The target is a cupin from Bacillales, and the sequence used here may be just one domain of the protein.

Target sequence: MKIFRFDLGVGRKIDKFDSNFIMSRISVVEGRVHIGCMHLEAEGLIGRHEAPIPQLLLIMNGAGQVSGEDGERVNVQSGDAVFWTQGESHETVSQNGLTAIVIEGENLDPAAFMPVKE

The site is built mostly from beta strands. It includes a strand edge running from target S24 to V29 and a neighboring hydrophobic surface that contains target I35, M60, I101 and I103. The design is a minibinder of 71 residues.

Starting binder sequence: SDVEIVAKILGLKNYEVSLGVELEIKNSKDEDDIEYIAIFVLDDKDTGKRYLALVAVDKDGDKWVMVIELN

The binder's first strand pairs with that edge through backbone hydrogen bonds, while its second and third strands lay side chains on the hydrophobic surface. Every structure and outcome here reflects a computer model's view of the interface, not a laboratory measurement. Each candidate carries substitutions in the binder and is compared with the current lead, initially the starting design.

The first candidate changes G to D at position 20 and E to D at position 22, both in the first strand. G20 pairs with the backbone of target S24, while E22 pairs with target S24 and I26 and touches M23 and R25. As modeled, the substitutions appear to impair binding. D20 reaches target F21 and D22 forms a salt bridge with target R25, but position 22 loses target M23. Aspartate's poor fit to strands may contribute, though neither substitution is isolated.

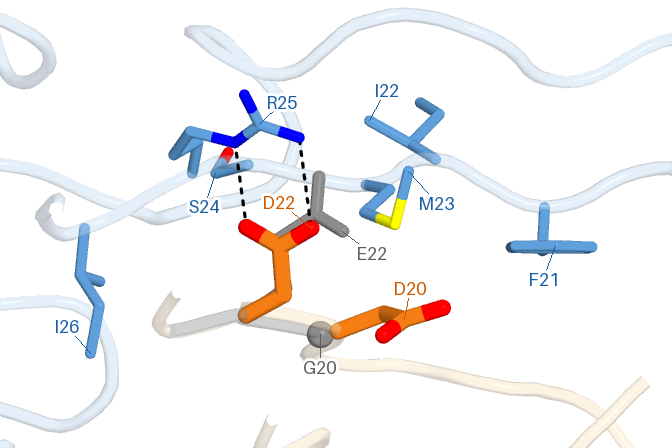
G to D at position 20 and E to D at position 22, with old side chains gray, new ones orange and target F21 through I26 blue. Dashes in these pictures mark polar contacts in a single prediction; a bond that most other predictions lack is treated as absent in the text.

Next comes G to W at position 20, where glycine offers only its backbone bond to target S24. Predicted binding after this substitution: reduced. W20 keeps the bond and touches target F21, but binder L19 loses target S78 and G79, and binder E22 no longer rests against target R25. The bulky ring may unsettle its neighbors.

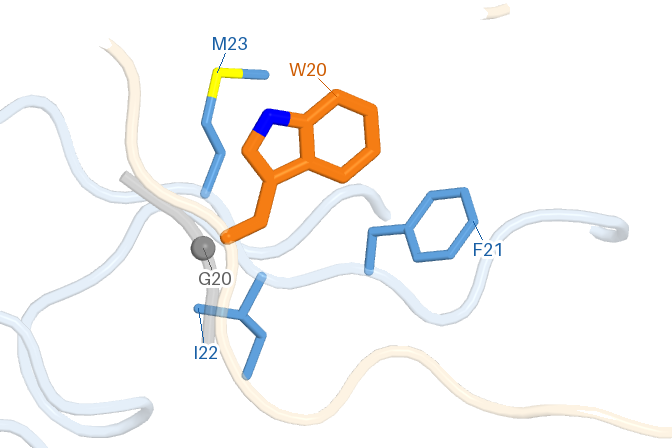
G to W at position 20, beside target F21, I22 and M23.

Changing L to N at position 19 replaces a first-strand side chain nestled among target F6, M60, S78 and G79. Set against the current lead, the variant is a weaker predicted binder. N19 still touches target F6 and hydrogen bonds to target S78 and the M60 backbone, but these bonds seem a poor exchange for leucine's hydrophobic bulk.

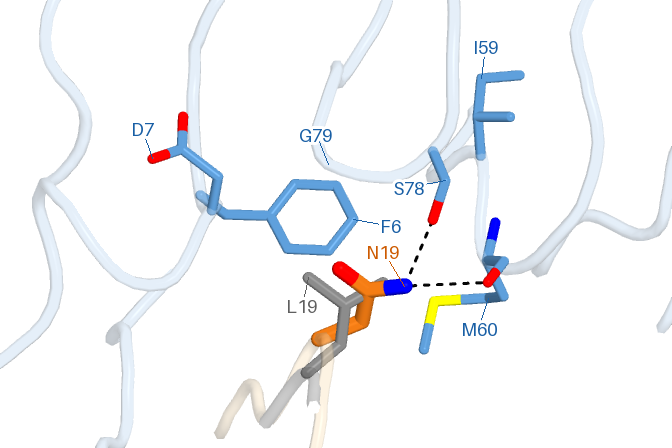
L to N at position 19, among target F6, M60, S78 and G79.

Another candidate combines R to T at position 50, in the third strand, with L to N at position 70, in a loop. R50 hydrogen bonds to target N61, and L70 lies against target N61 and T99. In the model, the pair appears to weaken binding. T50 makes no lasting contact and N70 only grazes its partners, so either loss could be responsible.

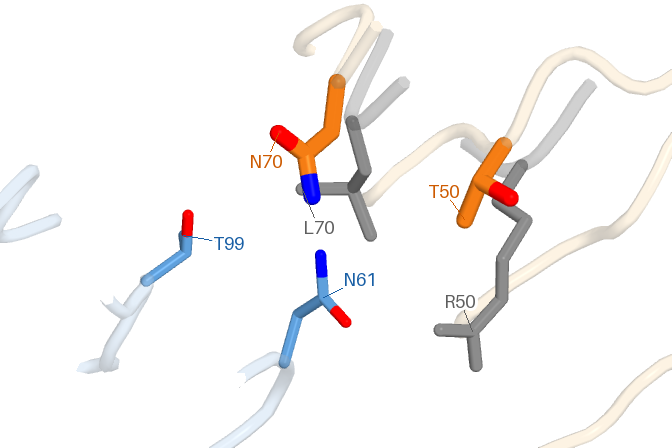
R to T at position 50 and L to N at position 70, near target N61 and T99.

L to P at position 70 alters only the loop residue touching target N61 and T99. Computed binding: reduced. Proline keeps both partners, so the local contacts do not explain the result, although its rigid backbone might.

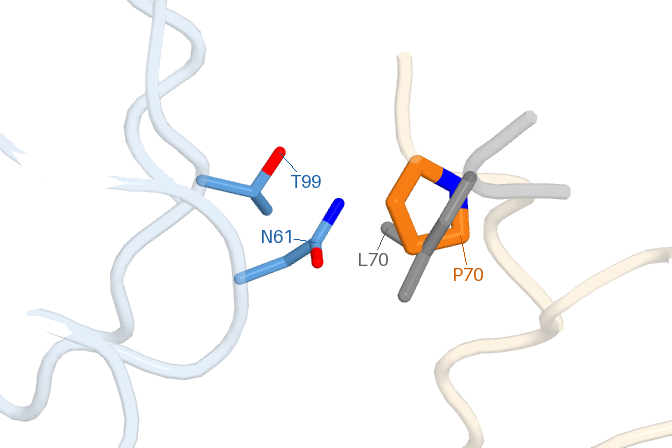
L to P at position 70, with target N61 and T99.

L to G at position 19 removes the side chain that meets target F6, M60, S78 and G79. This variant is predicted to be a far weaker binder than the current lead. G19 merely brushes target I22, and binder V41 loses target M60. Together with the asparagine result, this suggests that the pocket needs hydrophobic filling.

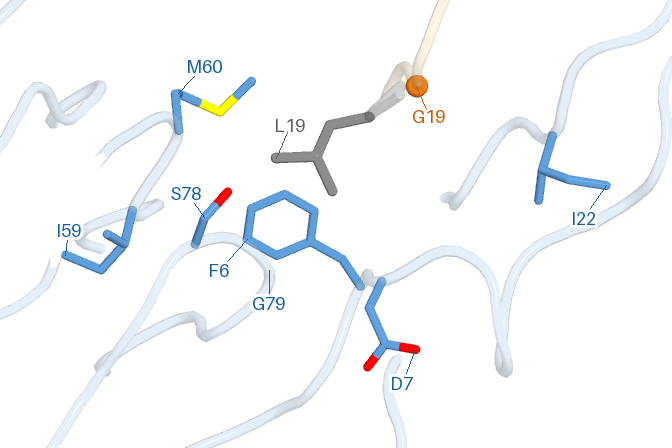
L to G at position 19, with target F6, I22, M60, S78 and G79.

D to T at position 30 replaces a loop residue that forms a salt bridge with target R32. Modeled binding appears essentially unaffected, and the substitution is not kept. T30 has no stable partner, but binder K29 gains a backbone bond to target G31, and binder E22 a salt bridge with target R12. The original bridge may be minor or readily compensated.

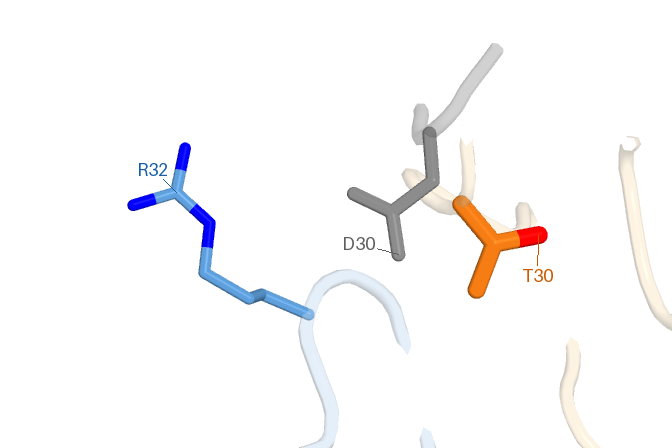
D to T at position 30, beside target R32.

L to R at position 52 changes a third-strand residue resting on target M60 and I101. Predicted binding: sharply reduced. The model cannot place the binder reliably, leaving no new contacts to interpret. Burying a charge against this hydrophobic surface is a plausible cause.

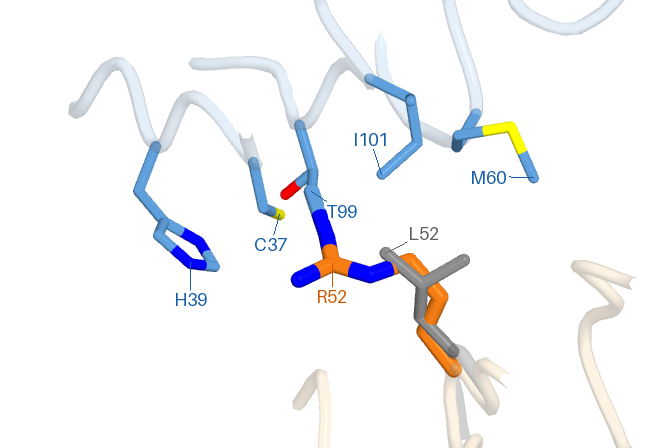
L to R at position 52, with target C37, H39, M60, T99 and I101.

The next candidate joins E to Q at position 22, which touches target M23 and R25, with L to G at position 52, which touches target M60 and I101. It is a much weaker binder by prediction, with no dependable bound arrangement. Losing the leucine could leave a cavity, but its effect cannot be separated from the glutamine's.

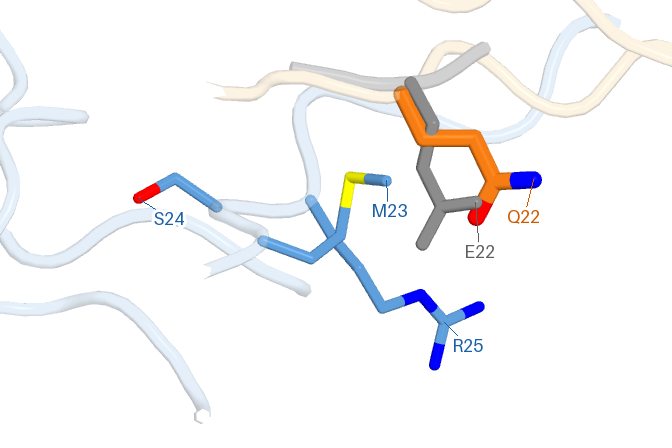
E to Q at position 22, beside target M23, S24 and R25.

K to F at position 26 comes with I to H at position 37. First-strand K26 touches target V28 and pairs with target V29 and G31, while second-strand I37 meets target I35. As modeled, the combination appears to impair binding severely, and the binder's placement becomes uncertain. Either a polar histidine on the hydrophobic face or a bulky ring at the strand's end could be at fault.

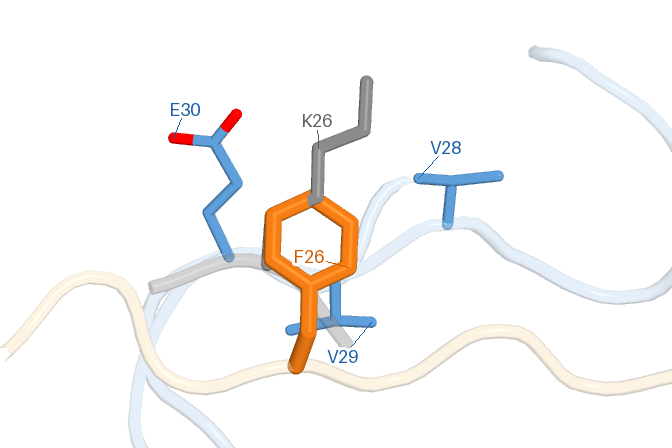
K to F at position 26, near target V28, V29 and E30.

L to S at position 23 and I to D at position 25 both fall in the first strand. L23 contacts target I26, S27, V29 and I103, and I25 contacts target V33. Expected binding: greatly reduced. No trustworthy complex emerges, probably because small or charged polar groups cannot replace this hydrophobic packing.

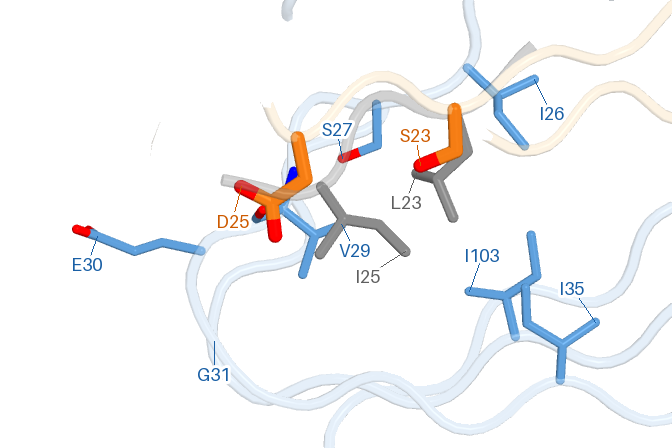
L to S at position 23 and I to D at position 25, overlaid on the earlier design's pose near target I26, S27, V29 and I103.

V to A at position 21 trims a first-strand side chain facing target F6 and I26. Against the current lead, this is a far stronger predicted binder, and it becomes the new lead. A21 keeps both partners and binder I39 gains target M60, although a few contacts lapse, including binder E24's salt bridge with target R25. The smaller residue may let the sheets settle together, but the contacts alone do not explain so large a gain.

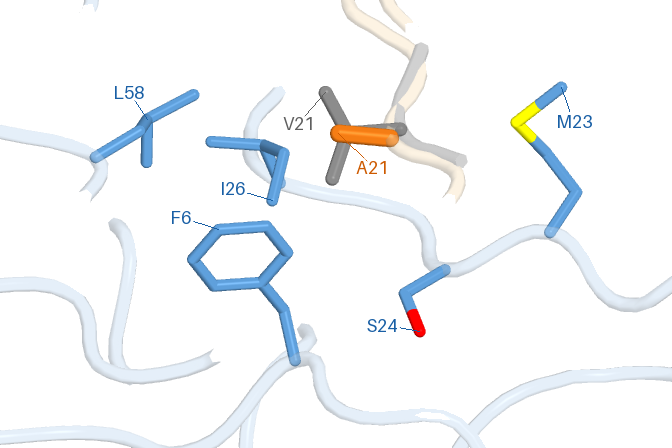
V to A at position 21, with target F6, I26 and L58.

On that background come G to A at position 20 and E to L at position 22. Both old residues pair with the target's strand edge, and E22 also touches target M23 and R25. The modeled pair appears to enhance binding, and both are carried forward. With the backbone bonds intact, A20 meets target F21 and M23, while L22 adds target I14 and F17. Binder Y36 also reaches target F17, and binder E24 regains its salt bridge. Broader hydrophobic coverage is the likely reason, with the credit belonging to the pair.

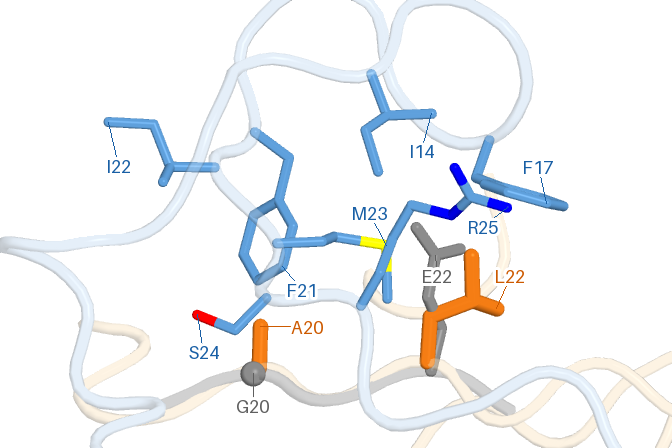
G to A at position 20 and E to L at position 22, among target I14, F17, F21, M23 and R25.

I to V at position 37 shortens the second-strand residue lying on target I35. Predicted binding: about unchanged, so isoleucine stays. V37 holds the same contact, suggesting that either branched hydrophobic residue suffices.

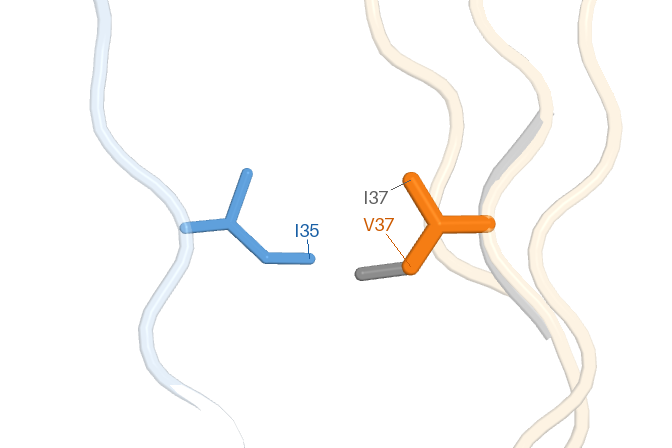
I to V at position 37, beside target I35.

S to N at position 1 is paired with E to Y at position 24. Terminal S1 hydrogen bonds to target D18, while first-strand E24 forms a salt bridge with target R25, touches V28 and pairs with S27 and V29. The variant is computed to bind more weakly than the current lead. N1 only skims target F17, Y24 keeps the pairing without the bridge, and binder L22 and Y36 lose target F17. The cost could lie in either lost polar contact or in the looser packing.

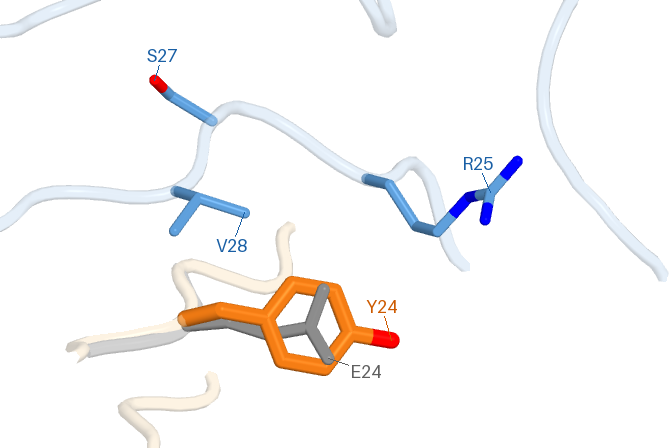
E to Y at position 24, with target R25, S27 and V28.

I to T at position 68 changes a fourth-strand residue touching target C37 and H39. It appears to leave modeled binding much the same and is not adopted. T68 retains only a faint contact with target H39, so this patch probably contributes little.

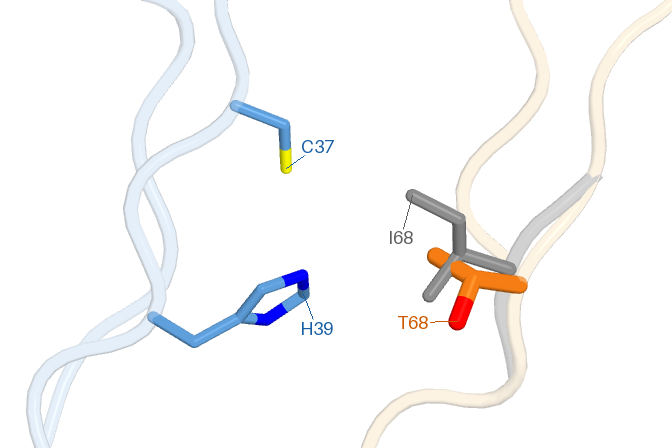
I to T at position 68, near target C37 and H39.

A to M at position 20 accompanies K to L at position 26. A20 lies against target F21 and M23, and K26 against target V28. Predicted binding after both: sharply reduced. The new residues keep those partners and their backbone bonds, but binder L19, L22 and L23 lose target D7, F17 and I35, respectively. Crowding at position 20 would fit the tryptophan result, though the lost lysine could also matter.

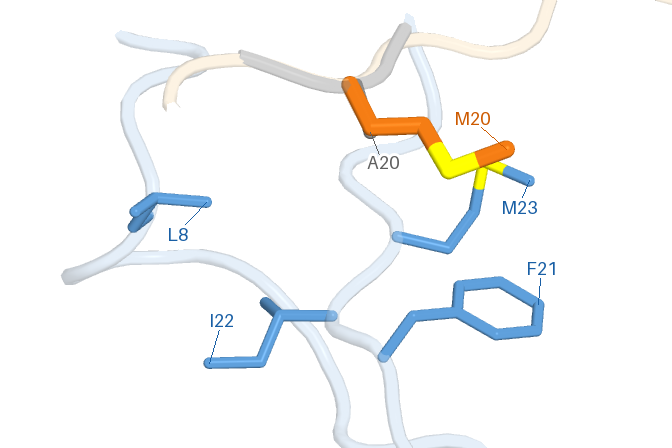
A to M at position 20, with target L8, F21, I22 and M23.

The best design overall carries G to A at position 20, V to A at position 21 and E to L at position 22. Its interface is modeled with confidence, and it is predicted to bind far better than the start.

Final binder sequence: SDVEIVAKILGLKNYEVSLAALLEIKNSKDEDDIEYIAIFVLDDKDTGKRYLALVAVDKDGDKWVMVIELN

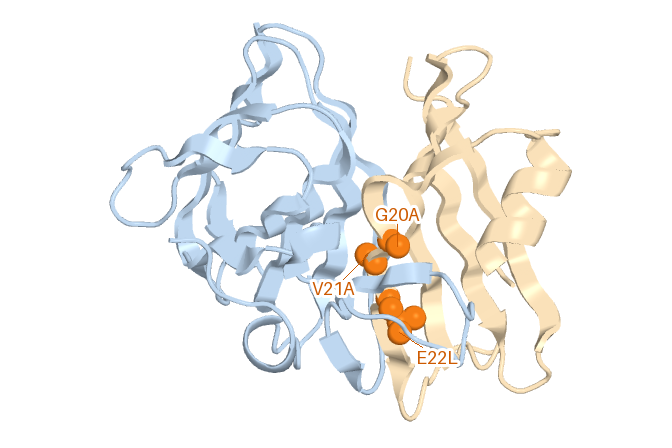
The final complex, with the target pale blue, the binder pale orange and side chains that differ from the start as orange spheres.

The predictions favor a binder whose first strand pairs with the target's strand edge and fits closely beside it. That means leucine at binder position 19, a small alanine at 21, and alanine at 20 together with a leucine at 22 that reaches target I14 and F17. They also favor a hydrophobic residue at position 52 over target M60 and I101, and leucine at 70. Paired substitutions suggest, less firmly, keeping binder positions 23, 25 and 37 hydrophobic and retaining binder S1, E24, K26 and R50, whereas positions 30 and 68 tolerate threonine. The main things they argue against are bulk at position 20 and polar groups or cavities on the hydrophobic face.